# Fitting a minibinder to a pigeon pea DUF4219 protein

The binder covers a mostly helical surface of a DUF4219 domain-containing protein from Cajanus cajan, where aromatic side chains lie between basic and acidic patches. All structures and outcomes here come from modelling, and none has been checked by experiment.

Target: MAGLTNGIPLPKLTKDVNYDNWKLQMKALLGSQDNWDVVENGHEEPVTTEGYTNAQLNALKVVRAKDKATLYLLYRAVDESGFEKIANAKSSKEAWDILEKTKKGDERVKQVRLQTLRGKL

Starting minibinder, 76 residues: LEELIAANAEPGDETPDQRARRLIARFVQFLDELEEEVEELEDGEEDEAMAAYRRSQVASGRELVAEARRRRRAAQ

In silico complex, binder last:
């Protein structure tokens, strides 16, 4: 079998989906494809490949393709609003961090508004 | 708020249709980039099953674009 699909469905992050649940499902999917490490840790892009051996060039191509394929999965795992926020991310790590920051910011605003309403009683 | 929009004059004028077209175009550009990187890999660097999977990802993305364009035409 192509273990690449492994049968894990692709979750979708929308306004109505619990972010923590989406995050756990997405981590499980990415981990099952051996892709979570590039999201968690990122990869280094060299300033130049001058002087690289063929083995070093090939390793770089493999990492770049892995990262971009992972970013593709993130693009498929979000709605249009989420895609707009990560559309210009240069890596899957950057995209993941943007989504996390956005959801934490949204939650902070909601908590401040709730406290403000309670304070006015 | 209106002063912030004026200071960033371009983003505030985008219609929902223009926004959708821009985002579709960006996703198409991304698919082109992904396909190019997949095609640059040597056979020995990635097994055939992984290569087939990555090609299928590109194909699925292209189908999503086609469907999005069909839905937008049907809505006109």
């Amino acid at each position: 079998m192509a273990g690449l699909t492994n049968g894990i469905p692709l979750p979708k992050l929308t306004k109505d989906v619990n972010y923590d649940n989406w995050k756990l499902q997405m981590k499980a999917l990415l981990g099952s494809q051996d892709n979570w490490d590039v999201v968690e840790n990122g990869h280094e892009e060299p300033v130049t490949t001058e002087g690289y051996t063929n083995a070093q060039l090939n390793a770089l191509k493999v990492v770049r393709a892995k990262d971009k394929a992972t970013l593709y999965l993130l693009y498929r795992a979000v709605d249009e609003s989420g895609f707009e926020k990560i559309a210009n991310a240069k890596s899957s790590k950057e995209a993941w961090d943007i989504l996390e920051k956005t959801k934490k910011g949204d939650e902070r605003v909601k908590q401040v508004r709730l406290q403000t309403l309670r304070g006015k009683l | 708020l209106e002063e912030l929009i004026a200071a960033n004059a371009e983003p505030g004028d985008e219609t929902p249709d223009q926004r959708a077209r821009r985002l579709i175009a960006r996703f198409v550009q991304f698919l082109d980039e992904l396909e190019e990187e997949v095609e640059e890999l040597e056979d020995g660097e990635e097994d055939e099953a992984m290569a087939a999977y990555r090609r299928s990802q590109v194909a699925s993305g292209r189908e999503l674009v086609a469907e999005a364009r069909r839905r937008r035409r049907a809505a006109q």

Mutations are always in the binder. Each design is compared with its parent, the best design up to that point.

## Design 1: S60E

Problem: Binder S60, in helix 2, only grazes target Y72 and R76. Does S60E weaken or strengthen predicted binding?

Solution: It strengthens it. E60 hydrogen-bonds to Y72 and forms a salt bridge with R76, probably because glutamate has the reach and charge that serine lacks. This design becomes the parent.

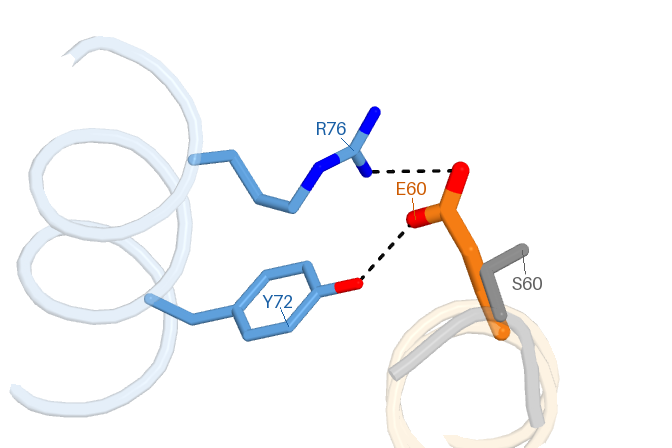
S60E beside target Y72 and R76, with the old side chain gray, the new one orange and target residues blue. Here and below, any dashes link polar atoms that lie close in one sampled model; the text counts only contacts that most of the models share.

## Design 2: F27Y, F30M, L34M

Problem: In binder helix 1, F27 rests against target Y72, Y75 and F83; F30 against K68, L71, Y72 and Y75; and L34 against K68, A69 and Y72. Would F27Y, F30M and L34M together help or hurt the modelled interaction?

Solution: They hurt it badly, and no reliable binding position emerges. Adding a hydroxyl and two flexible chains may spoil a snug hydrophobic fit, though the mutations cannot be judged separately here.

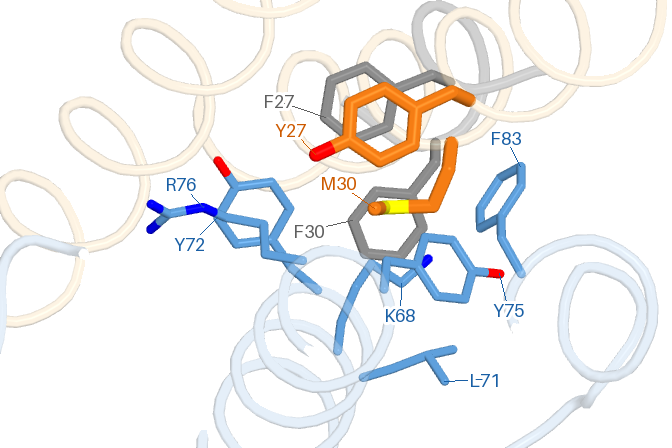
F30M and F27Y with target K68, L71, Y72, Y75, R76 and F83.

## Design 3: L41E, Q57I, E60S

Problem: Binder L41, in a loop, lies against target K61, V62 and A65. Q57 contacts Y72, partly through a backbone hydrogen bond, and E60 bonds with Y72 and R76. Are L41E, Q57I and E60S a help, a hindrance or neither?

Solution: A large hindrance to predicted binding. The binder shifts: E41 just brushes K61, I57 meets target L4, A69 and Y72, and S60 hydrogen-bonds to Y72 and R76 without the salt bridge. Binder L34 and E37 also lose packing. Undoing S60E and charging a hydrophobic position may both contribute.

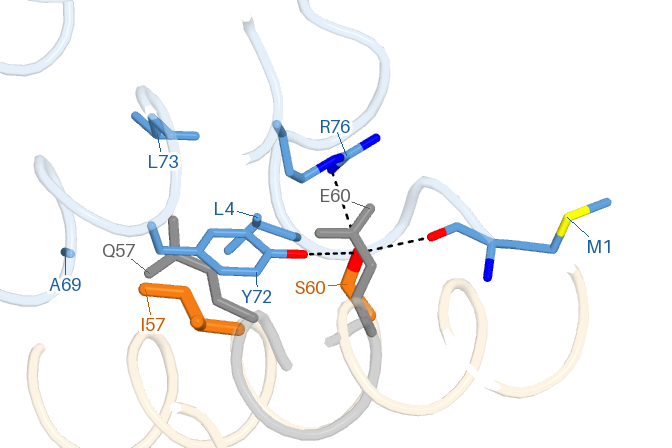
Q57I and E60S near target L4, A69, Y72 and R76.

## Design 4: L41M

Problem: Binder L41 covers target K61, V62 and A65. Would skipping L41M mean missing a better binder?

Solution: No, it is predicted to bind about the same. M41 keeps K61 and V62 but loses A65, suggesting some latitude in hydrophobic shape here. The parent stays.

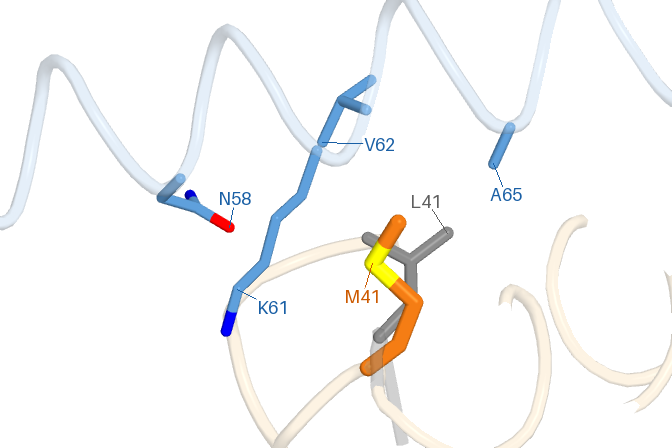
L41M with target N58, K61, V62 and A65.

## Design 5: F30M

Problem: The ring of binder F30 sits among target K68, L71, Y72 and Y75. Should F30M alone be a priority to make?

Solution: No, predicted binding falls. M30 holds the tyrosines but loses K68 and L71, and binder E37 stops packing against K68. A slender chain apparently fills this site less well than a broad ring.

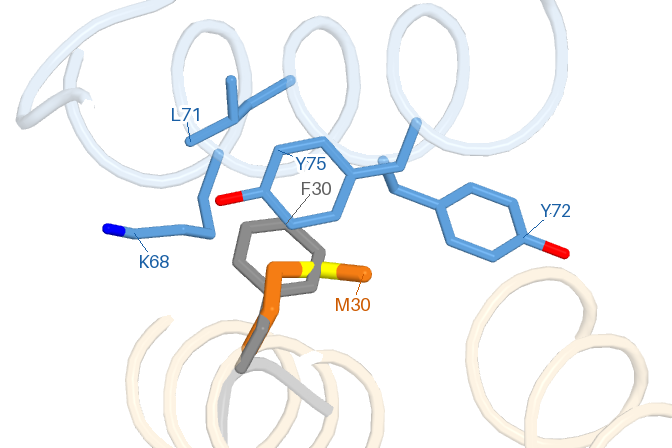
F30M among target K68, L71, Y72 and Y75.

## Design 6: L23F, F27L, L64E

Problem: Binder L23 touches target E80, F83 and E84, F27 touches Y72, Y75 and F83, and L64 leans on R76. How does a design with L23F, F27L and L64E compare with the parent?

Solution: It probably underperforms by a wide margin, and the model cannot place it with confidence. Moving the ring along helix 1 may disrupt packing around F83, or the new charge may be at fault; neither is tested alone.

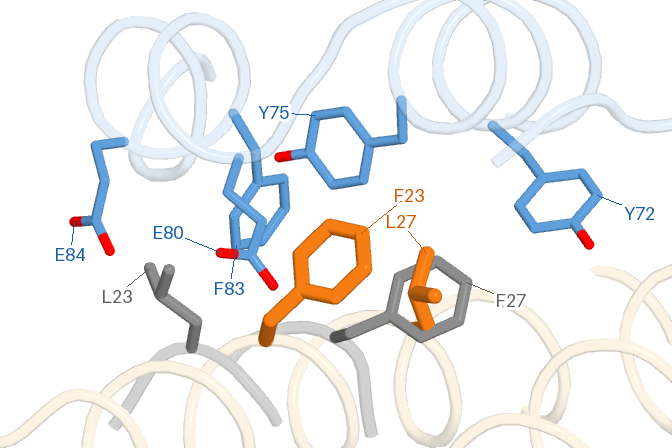
F27L and L23F facing target Y72, Y75, E80, F83 and E84.

## Design 7: L31D

Problem: Binder L31, in helix 1, packs against target Y72. Does L31D weaken or strengthen predicted binding?

Solution: It weakens it sharply, leaving no dependable arrangement of the complex. Aspartate is costly to shield from water and poor at forming helices, so it likely suits neither the tyrosine contact nor the binder's fold.

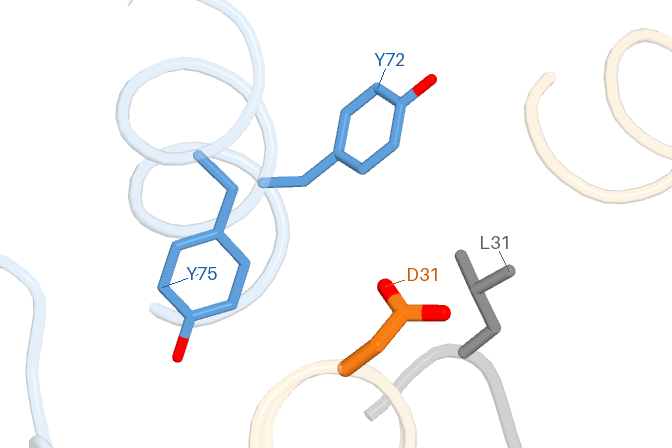
L31D, laid onto the parent's pose, near target Y72 and Y75.

## Design 8: E14L, R19S, R22M

Problem: Binder R19 and R22 form salt bridges with target E84, while binder E14 puts a like charge near it. Would E14L, R19S and R22M help or hurt?

Solution: They hurt predicted binding. None of the new residues keeps a lasting contact with the target. Losing the arginines' attraction seems to outweigh any relief from removing E14.

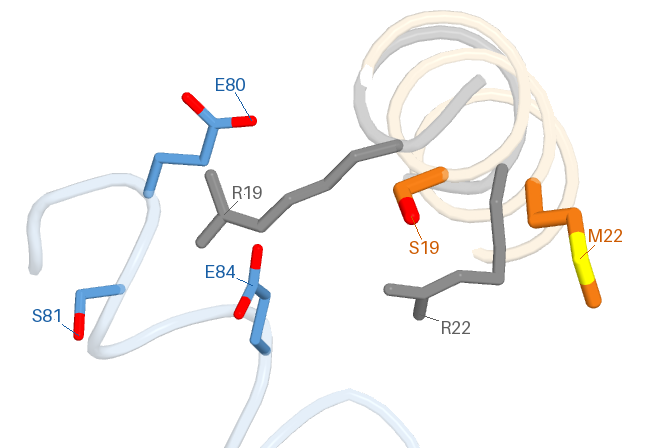
R19S and R22M opposite target E80, S81 and E84.

## Design 9: E33R

Problem: Binder E33 lies against target K68 and makes a salt bridge with it. What is the verdict on E33R: help, hindrance or neither?

Solution: Neither, in the prediction. R33 still touches K68 without the salt bridge, which may matter little while binder E37 can also pair with that lysine. The mutation is not kept.

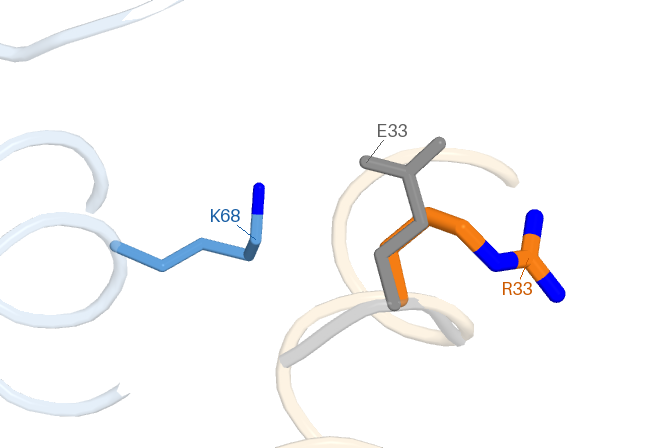
E33R beside target K68.

## Design 10: E46N

Problem: Binder E46, in a loop, has no persistent contact with the target. Would leaving out E46N mean missing a better binder?

Solution: No, expected binding is about the same. N46 also stays off the target, which presumably explains the indifference. The parent is unchanged.

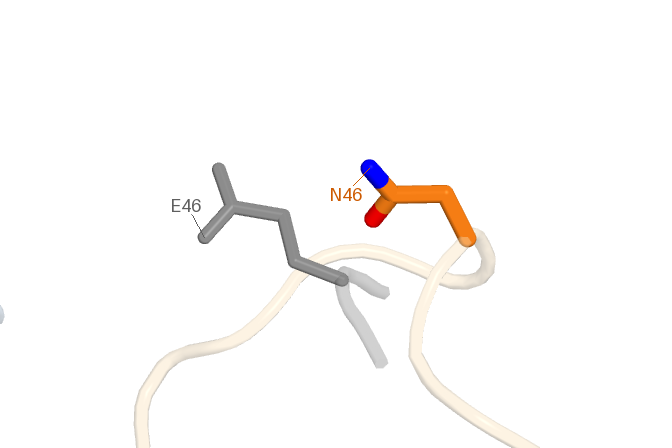
E46N, with the parent laid onto the new pose and no target residue near enough to draw.

## Design 11: L34F

Problem: Binder L34 nestles against target K68, A69 and Y72. Does L34F deserve priority?

Solution: Yes, predicted binding rises. F34 meets the same residues, while binder E45 gains a hydrogen bond to target N58 and binder E33 loses its salt bridge to K68. The ring may fit more closely, but the contacts leave the cause open. This design, carrying S60E and L34F, becomes the parent.

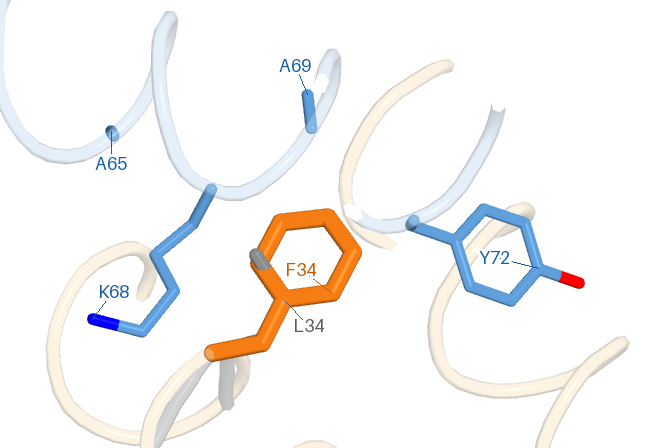
L34F with target A65, K68, A69 and Y72.

## Design 12: F34I

Problem: Binder F34 now occupies the site at target K68, A69 and Y72. How does F34I compare?

Solution: It probably matches the parent. I34 touches only K68, and binder V-shaped loop contacts aside, the rest of the interface readjusts: binder E33 regains its salt bridge and Q57 engages target A69, while L41 leaves target V62 and E45 leaves target N58. These exchanges may cancel, so a ring does not appear essential. F34 stays.

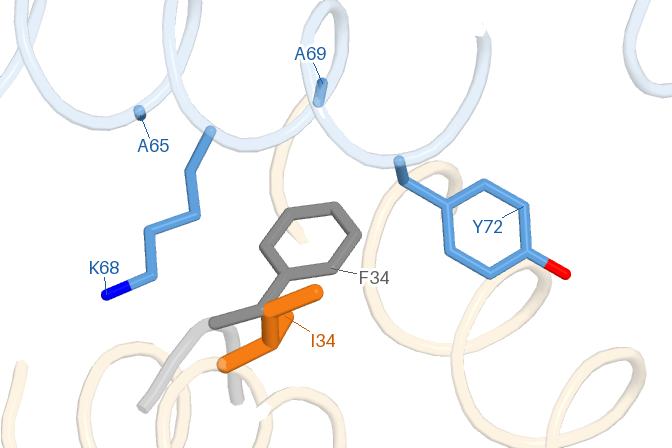
F34I with target A65, K68, A69 and Y72.

## Design 13: E42P

Problem: Binder E42, in the loop after helix 1, skims target N58. Does E42P weaken or strengthen predicted binding?

Solution: Neither; it holds steady. P42 settles against N58, perhaps offset by losses nearby: binder L41 leaves target K61, R54 leaves target K66, and E45 loses its hydrogen bond to N58. The parent remains.

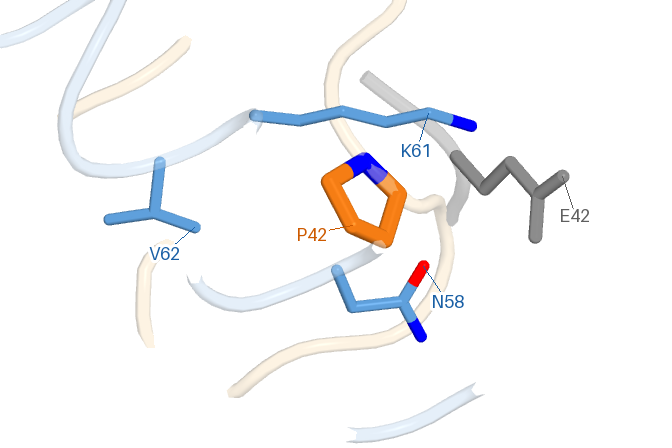
E42P near target N58, K61 and V62.

## Design 14: L41F, E42I, E60L

Problem: Binder L41 contacts target K61 and V62, E42 skims N58, and E60 bonds with Y72 and R76. Would L41F, E42I and E60L help or hurt?

Solution: They greatly hurt predicted binding. F41 rests on V62 and A65, I42 finds no stable partner, and L60 hardly reaches Y72 or R76. Binder E45 and R54 also part from target N58 and K66. Losing the polar bonds of E60 is a plausible cause, though the loop mutations may share the blame.

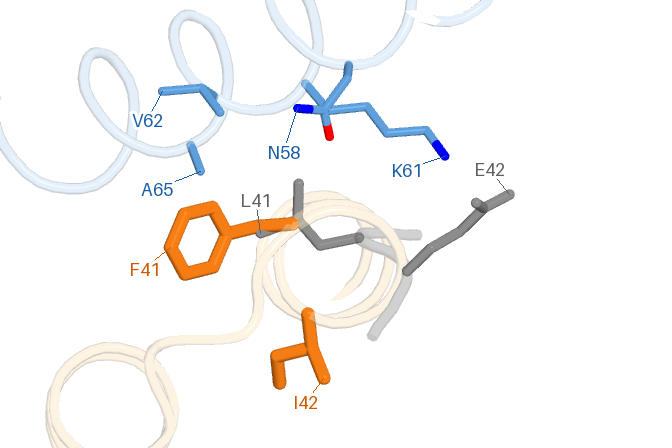
L41F and E42I with target N58, K61, V62 and A65.

## Design 15: E37D, L41V, E42P

Problem: Binder E37 packs against target K68 and pairs with its charge, L41 contacts K61 and V62, and E42 grazes N58. Are E37D, L41V and E42P a help, a hindrance or neither?

Solution: A help to predicted binding. D37 keeps its hold on K68 and adds packing against target R64, V41 touches V62, and P42 lies against N58 and K61. Smaller side chains and a stiffer loop may seat this end better. E42P alone made little difference, so the credit stays with the combination, which becomes the parent.

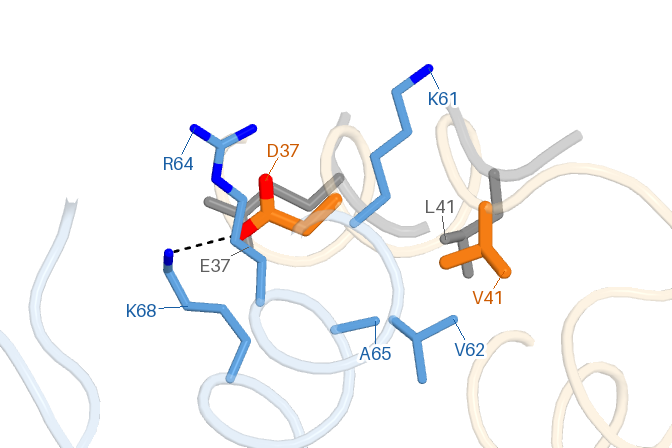
E37D and L41V with target K61, V62, R64, A65 and K68.

## Design 16: E40P

Problem: Binder E40, at the end of helix 1, lightly touches target K61 and R64. Would dropping E40P mean missing a better binder?

Solution: No, predicted binding declines. P40 makes no lasting contact. The backbone of binder E39 gains a hydrogen bond to K61, but V41, P42 and E45 lose packing against target V62, K61 and N58, respectively. Proline may distort the helix end and displace the loop. The parent stands.

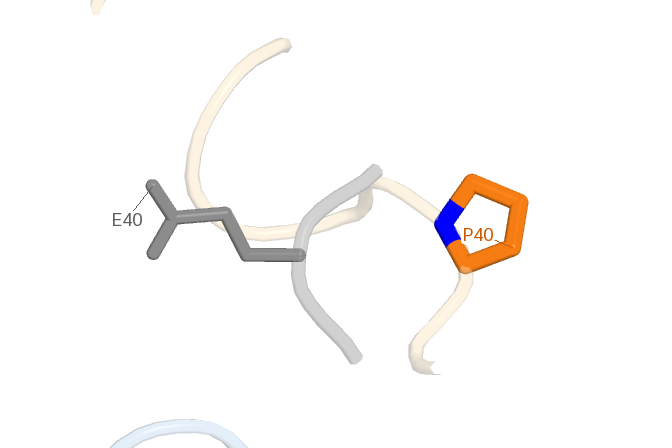
E40P, with the parent laid onto the new pose and no target residue near enough to draw.

## What this target wants

The best design is design 15, carrying L34F, E37D, L41V, E42P and S60E. It is predicted to bind far better than the start, with a confidently modelled interface.

Final sequence: LEELIAANAEPGDETPDQRARRLIARFVQFLDEFEEDVEEVPDGEEDEAMAAYRRSQVAEGRELVAEARRRRRAAQ

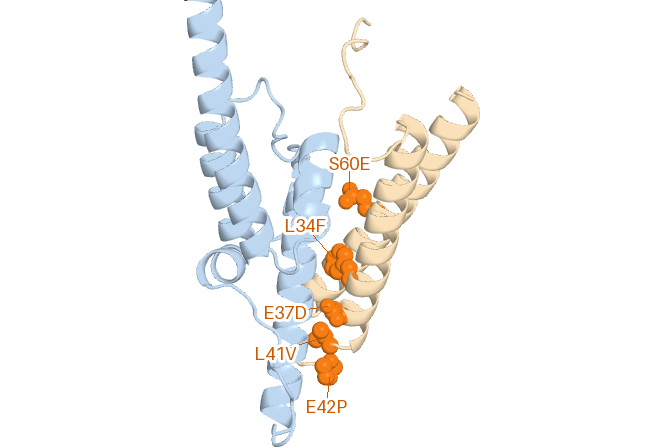
The final complex, with the target pale blue, the binder pale orange and side chains that differ from the start as orange spheres.

The predictions favor a hydrophobic face on helix 1, with binder L23, F27, F30, L31 and F34 spread over the target around Y72, Y75 and F83. Position 30 prefers phenylalanine to methionine, 31 prefers leucine to aspartate, and 34 accepts phenylalanine or isoleucine. Evidence for L23 and F27 comes only from combined mutations.

Around this core, they favor complementary charges: binder E60 at target R76, binder D37 at target K68, and binder R19 and R22 at target E80 and E84. The loop does best with V41 and P42 alongside D37, while binder positions 33 and 46 tolerate the changes tried. They disfavor putting charge in the hydrophobic face, removing those arginines, placing proline at position 40, and combinations that give up E60.